# A minibinder against a bacterial polyketide cyclase

The starting design is a 65-residue minibinder that rests three helices against its target, a bacterial polyketide cyclase.

Target: MEAILRDVPEDRILRLTRELPFTAEQLFAAFRDPETLAAWWGPSGFTNTFHEFDFQPGGYWRFVMHGPDGKNYQNDSRFLEITEPTEILFRHLSAPHFQTTIRYEPLEQGCRLDWQMAFDDAHTRDAVAKFAGDGLAQNVDRLTATLSARLPK

Starting design: QLRPVSDLDAVLDVMYAISDANPGWSNRRVYRAVARWFAERGYSAEFNLSFFMMLNYDEPDDDDR

This is the structural model for those sequences.
Amino acid sequence: MEAILRDVPEDRILRLTRELPFTAEQLFAAFRDPETLAAWWGPSGFTNTFHEFDFQPGGYWRFVMHGPDGKNYQNDSRFLEITEPTEILFRHLSAPHFQTTIRYEPLEQGCRLDWQMAFDDAHTRDAVAKFAGDGLAQNVDRLTATLSARLPK
Amino acid sequence: QLRPVSDLDAVLDVMYAISDANPGWSNRRVYRAVARWFAERGYSAEFNLSFFMMLNYDEPDDDDR
């Protein structure tokens, strides 16, 4: 299985950072809980069917994303490192190949979410940057909306 | 029946070439042209393109004339 990528050059990195009005524990739990994760994962309008969600280092995450266009998108990932409540690291196993690191840094008010995609090569990173649009930002917006709807005010 | 493309780099190279040749096309129009380019040659790029289509689902779609 793929080794953890460390000290990845910046030309292989896509990153999104957001300050969110939730604790690191709330954000982490929104990933750990498969019912919640399935509600916010993916671009706007997507739903999810999880076939495997073994949330531990070495565990597999196998699922189908259902697009509003009626198409189904098979996704396979493997968790590499999990440090509750601050870090989740997983590897996208089908093409394109990349490693995702999500970090939750507690702030005095809320939390800084740092979402990093580390690609095996710059050519793939550049193609994703050019052609993938706003999907990651939409995914974080859905996370925010899901937690806002489900958490006590 | 179309054979799946196994080489992502080949798909990306065609995607860049089509995009560069057609400045002003939406990403979705580029993806459809890439799929057509491979289909004319006996290949399906559907699996390799699905990631990009998923991330750009809501991008405005150009007329395909």

Binder helix 1 lies along target His123 to Phe131, and all three helices surround Phe131. Helix 3 and the following loop extend to target Phe46, Met65 and Tyr73. Every structure here is predicted, and every binding outcome is computed from those structures, not measured. Each round edits the template, the best design so far.

## Around target Phe131 and Pro96

Round 1 is F52Y+N56Y. Binder Phe52 touches target Ala127, Val128 and Phe131, while binder Asn56 hydrogen-bonds to the target backbone at residues 131–133. The pair is predicted to make the binder inferior to the template. The variant cannot be placed reliably, so its contacts offer no explanation.

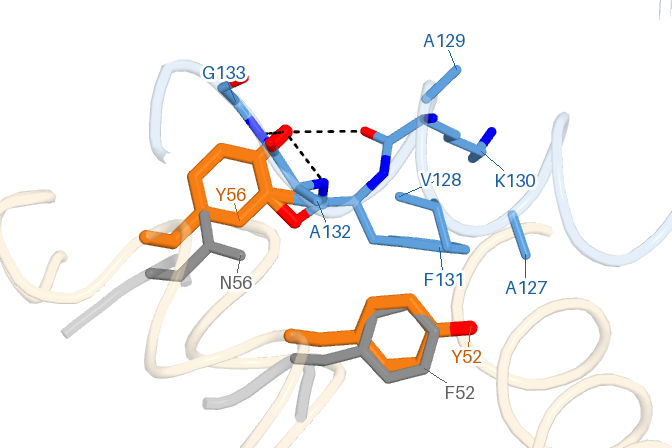
F52Y+N56Y near target Val128 and Phe131, with old side chains gray, new ones orange and target residues blue. These views use one predicted model apiece and draw its polar contacts as dashes; the discussion ignores those that don't recur across predictions.

Round 2, L8N+F52S, changes binder Leu8, which touches target Pro96, along with binder Phe52. The variant is predicted to bind less favorably than the template. Its position is uncertain, and losing two hydrophobic side chains is a plausible cause.

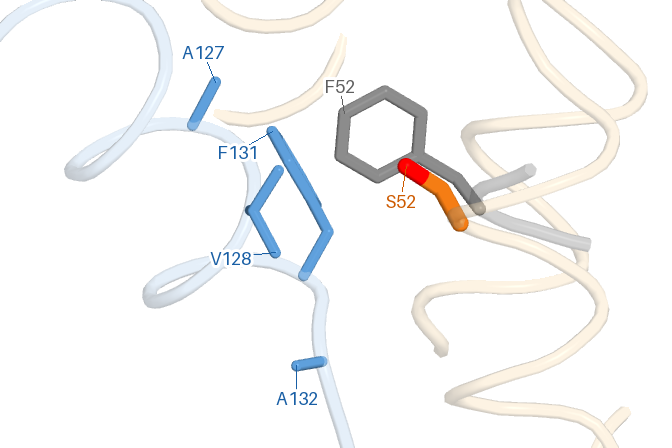
F52S near target Ala127, Val128 and Phe131.

Round 3 is N27I+F51M. Binder Asn27 hydrogen-bonds to the target's Phe131 backbone, and binder Phe51 contacts target Pro96, Phe98 and Val128. Predicted binding comes out weaker than for the template. No dependable arrangement emerges; losing either the amide or the ring could matter.

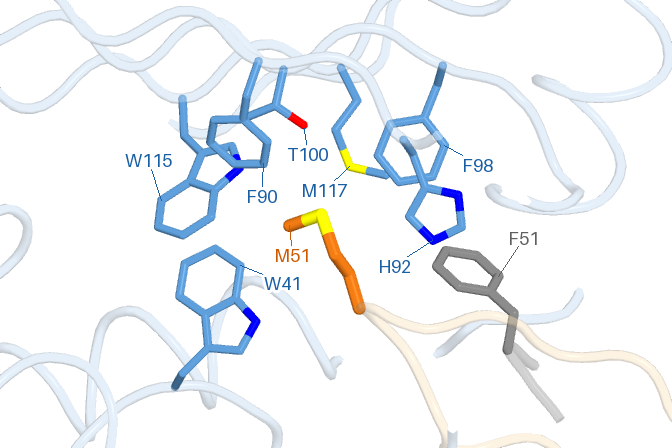
F51M laid onto the template's pose, near target His92, Phe98 and Met117.

Round 4 is Y16F. Binder Tyr16 lies against target His123, Ala127, Lys130 and Phe131, and hydrogen-bonds to the backbone there. The edit is expected to make a superior binder and enters the template. Phe16 loses the hydrogen bonds, keeps the packing and also lies against target Asp126. The hydroxyl may not have repaid the cost of shedding water.

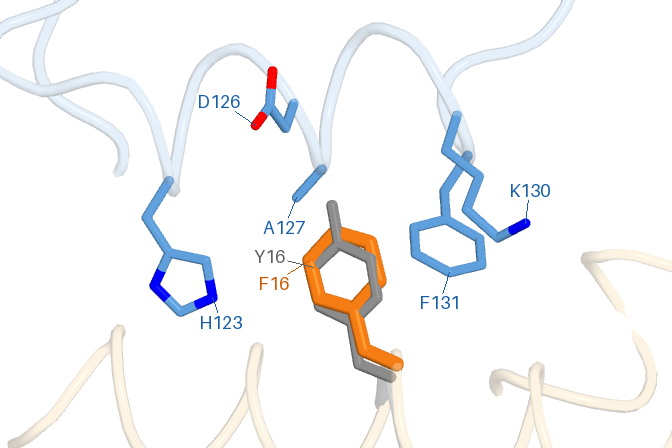
Y16F beside target His123, Asp126, Ala127, Lys130 and Phe131.

## Binder helices 2 and 3

Round 5 is F47G+L55Q. Binder Phe47 grazes target Ser94 and Ala95, and binder Leu55 contacts target Ala132 and Gly135. The modelled variant binds more favorably, and both edits carry forward. Gly47 only brushes target Ala95, while Gln55 keeps the Ala132 contact and binder Asn56 loses it. Perhaps neither hydrophobic group was usefully buried, but the contacts do not explain the gain.

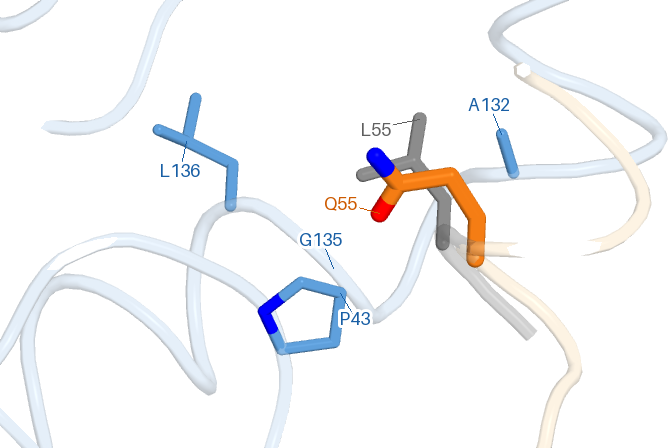
L55Q near target Ala132 and Gly135.

Round 6, N27F+N56F, replaces two binder asparagines that meet target Phe131, by packing and by a backbone hydrogen bond respectively. Computed binding is weaker than for the template. Both new rings touch Phe131, but that bond disappears, as does binder Met54's contact with target Pro43. Extra bulk seems a poor substitute for the polar link.

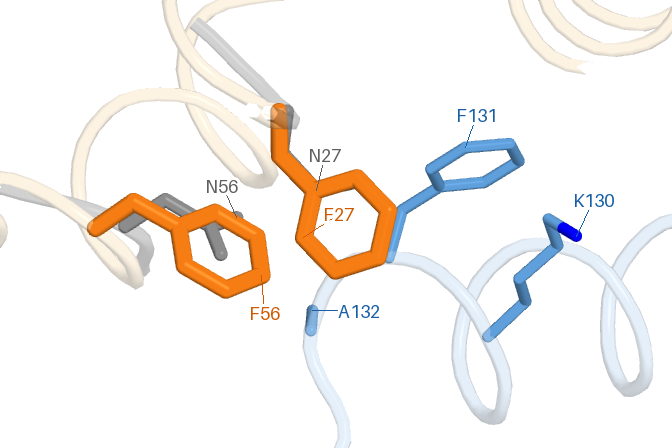
N27F+N56F around target Lys130, Phe131 and Ala132.

Round 7 is Y31M+S50D. Binder Tyr31 touches target Phe131 and hydrogen-bonds to its backbone, and binder Ser50 touches target Tyr73. The pair yields a predicted improvement and joins the template. Both new residues retain the packing. Binder Asn27 gains a hydrogen bond to the target's Lys130 backbone, and binder Tyr57 trades its bond to the target's Asp69 backbone for contact with Tyr73. This resettling may help, though neither edit can be credited alone.

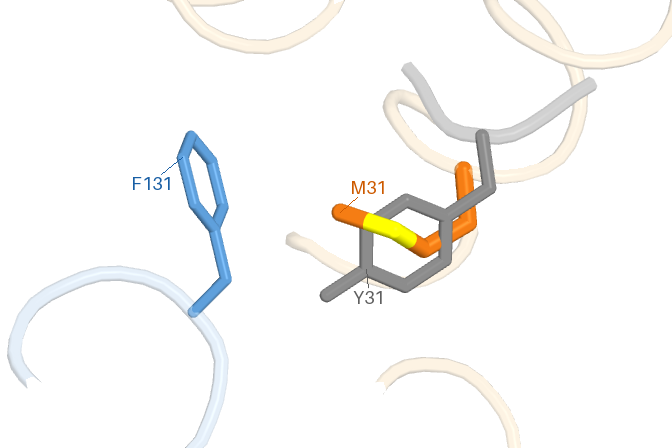
Y31M beside target Phe131.

## Helix 3 and the following loop

Round 8, F52D+M54E, alters binder Phe52, beside target Val128, and binder Met54, which contacts target Phe46, Met65 and Tyr73. The variant is predicted to bind far less favorably than the template. It finds no reliable placement, probably because both carboxylates would face hydrophobic surfaces.

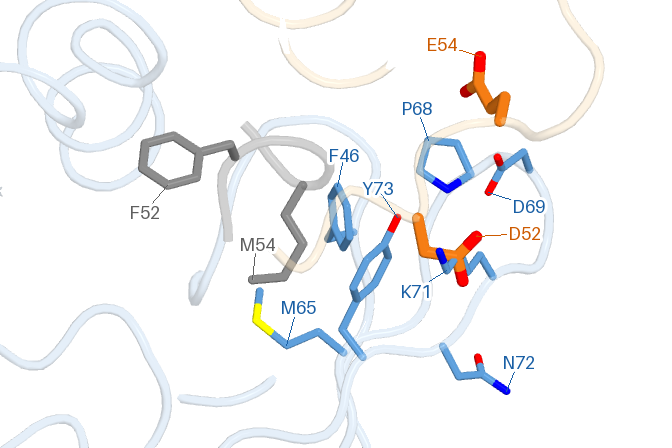
F52D+M54E laid onto the template's pose, with target Phe46, Met65 and Tyr73.

Round 9, F51Y+Y57F, alters binder Phe51, beside target Phe98, and binder Tyr57, which touches target Phe46 and Pro68 and hydrogen-bonds to Asp69 and Tyr73. Predicted binding about equals that of the template, which stays. Tyr51 adds target Ala132, while Phe57 loses the hydrogen bonds and the Tyr73 contact. These changes may offset each other.

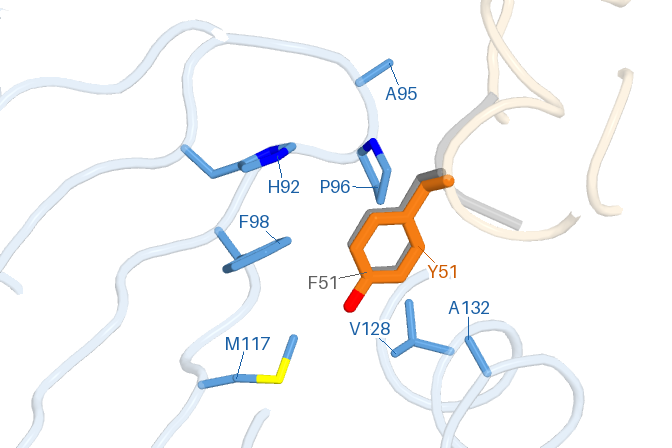
F51Y among target Pro96, Phe98, Val128 and Ala132.

Round 10, D9T+Y57D, changes that same tyrosine and binder Asp9, which sits near the like-charged target Asp121. The variant is expected to be on par with the template and is not kept. Thr9 removes one repulsion, while Asp57 keeps much of the packing but introduces another, with target Asp69. A new salt bridge from binder Arg28 to that aspartate may compensate.

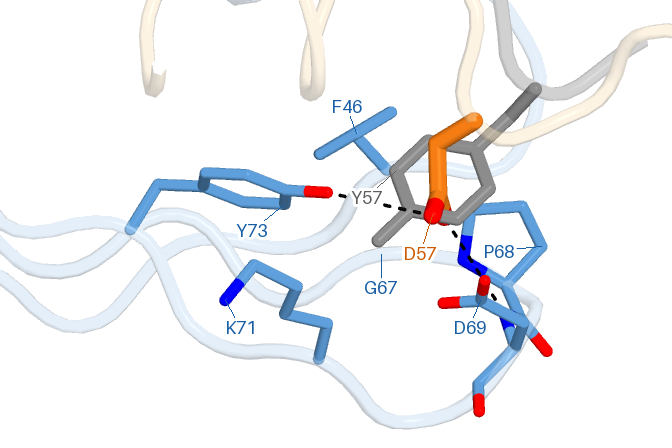
Y57D near target Phe46, Pro68, Asp69 and Tyr73.

## The rim of target Phe131

Round 11, M31K, replaces a binder methionine resting on target Phe131. The variant's modelled binding is less favorable than the template's. Lys31 still touches Phe131 and hydrogen-bonds to its backbone, while binder Asn56 loses its own bond there. That exchange, or partial burial of a charge, may be the cost.

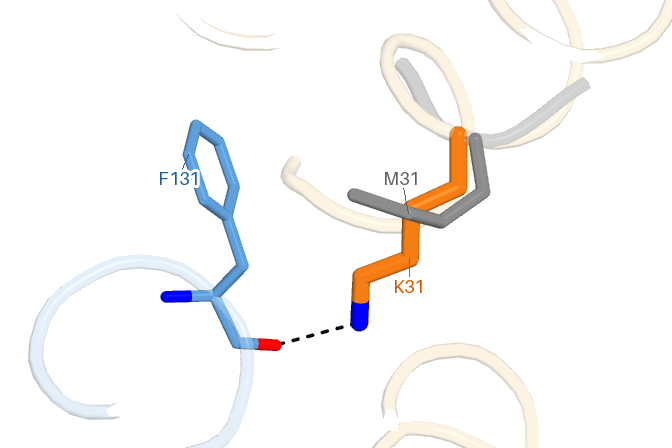
M31K beside target Phe131.

Round 12, M31L+D58G, changes the same methionine and binder Asp58, which has no consistent target partner. Computed binding comes out about equal, leaving the template unchanged. Neither new residue holds a contact, suggesting that packing from position 31 is dispensable.

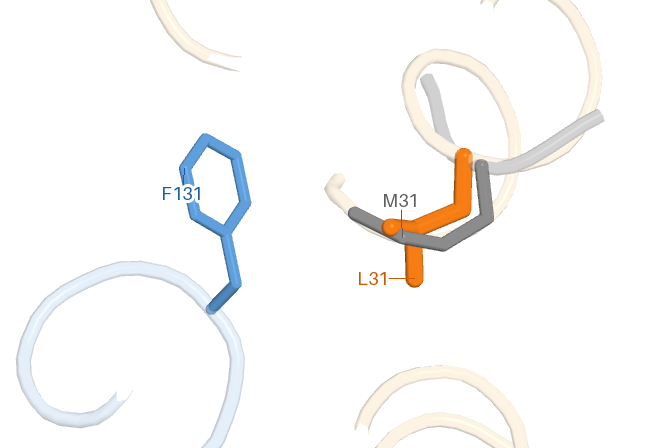
M31L near target Phe131.

Round 13 is D13S+F52Y. Binder Asp13 hydrogen-bonds to target His123, and binder Phe52 contacts target Ala127, Val128 and Phe131. The pair is predicted to match the template, which stays. Ser13 loses the bond, but Tyr52 keeps the ring's partners. This tolerance points toward N56Y as the problem in round 1, although the template has since changed.

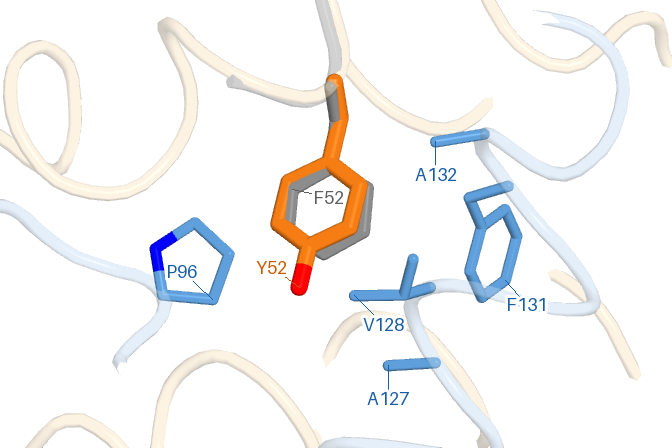
F52Y against target Ala127, Val128 and Phe131.

Round 14, V30L, lengthens a binder side chain that just reaches target Phe131. The variant is predicted to bind about as favorably as the template and is set aside. Leu30 settles against Phe131, but binder Phe16 and Asn27 lose target Lys130, possibly cancelling the benefit.

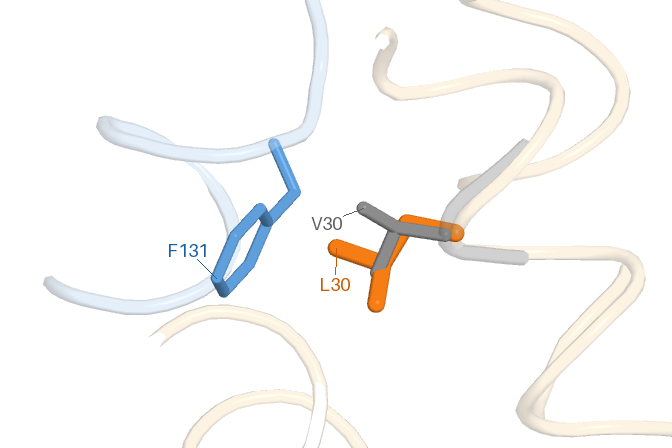
V30L beside target Phe131.

## The contact faces of helices 3 and 1

Round 15, F51W, enlarges the binder ring touching target Pro96, Phe98 and Val128. Predicted binding is about equal, so the template stands. Trp51 also reaches target His92, Met117 and Ala132. The pocket apparently accepts a larger ring without rewarding it.

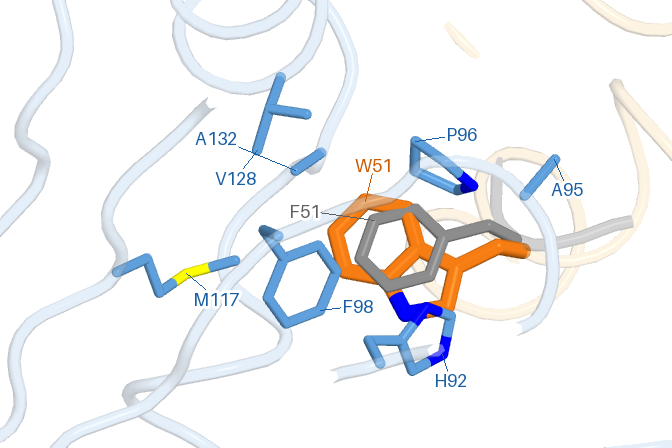
F51W among target His92, Pro96, Phe98 and Met117.

Round 16, F52K, replaces the binder ring against target Ala127, Val128 and Phe131. The edit is predicted to make the binder far inferior to the template. Lys52 finds no lasting partner, the binder shifts, and its Leu8, Met31 and Phe51 lose contacts. The ring likely anchors the surrounding interface.

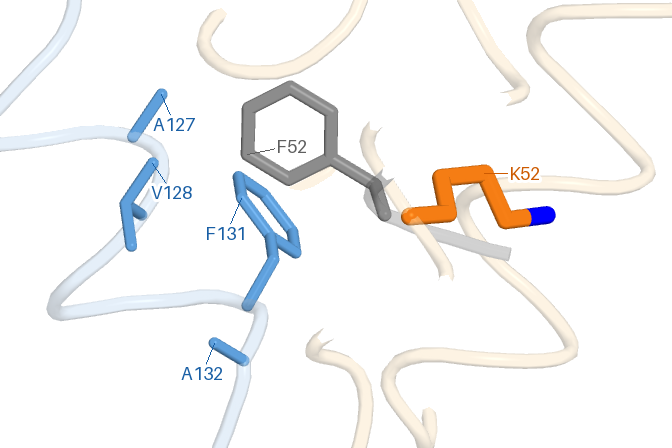
F52K near target Ala127, Val128 and Phe131.

Round 17, D13L+M54F, changes binder Asp13, bonded to target His123, and binder Met54, against target Phe46, Met65 and Tyr73. The variant is expected to bind less favorably than the template. Leu13 touches His123 without the bond, Phe54 adds target Pro43, and binder Tyr57 loses its packing with Tyr73. Crowding by the rigid ring or the missing bond could be responsible.

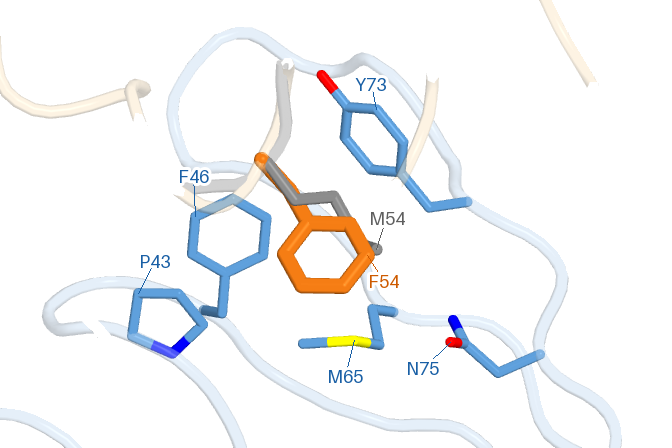
M54F among target Pro43, Phe46, Met65 and Tyr73.

Round 18 is L12K+M53H. Binder Leu12 contacts target His123, Thr124 and Ala127, while binder Met53 skims target Tyr73. Computed binding comes out weaker than for the template. Lys12 hydrogen-bonds to Thr124, His53 remains peripheral, and binder Leu8 loses target Pro96. The new charge may unsettle helix 1's seating.

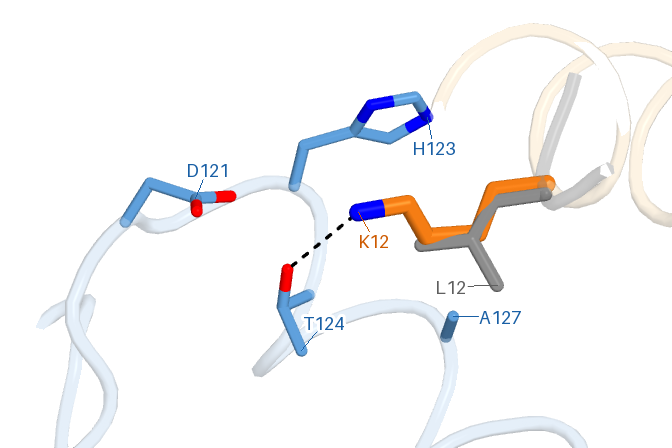
L12K near target His123, Thr124 and Ala127.

## The whole interface

The best design is the round 7 template, carrying Y16F+Y31M+F47G+S50D+L55Q. Its predicted binding is far better than the start's, and its confidently modelled interface includes a salt bridge from binder Glu46 to target Lys71.

Final design: QLRPVSDLDAVLDVMFAISDANPGWSNRRVMRAVARWFAERGYSAEGNLDFFMMQNYDEPDDDDR

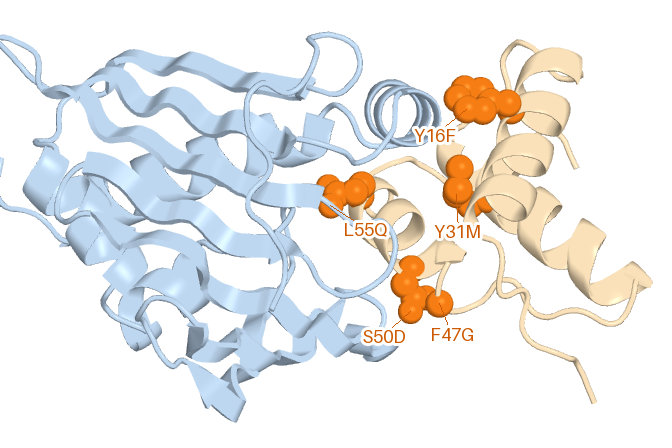
The final complex, with the target pale blue, the binder pale orange and side chains that differ from the start as orange spheres.

The predictions favor a largely hydrophobic surround for target Ala127, Val128 and Phe131. The clearest preferences on the binder are an aromatic ring at 52 and phenylalanine over tyrosine at 16, while 51 accepts several aromatics. Paired edits suggest, less firmly, keeping Leu12, Met54 and the backbone-binding Asn27 and Asn56. Gly47 with Gln55, and Met31 with Asp50, are favored as pairs, and position 57 appears tolerant.

The models disfavor charge at binder position 52, lysine at 31 and, probably, bulky rings at 56. Added contacts alone, as with Leu30 or Trp51, bring no predicted gain.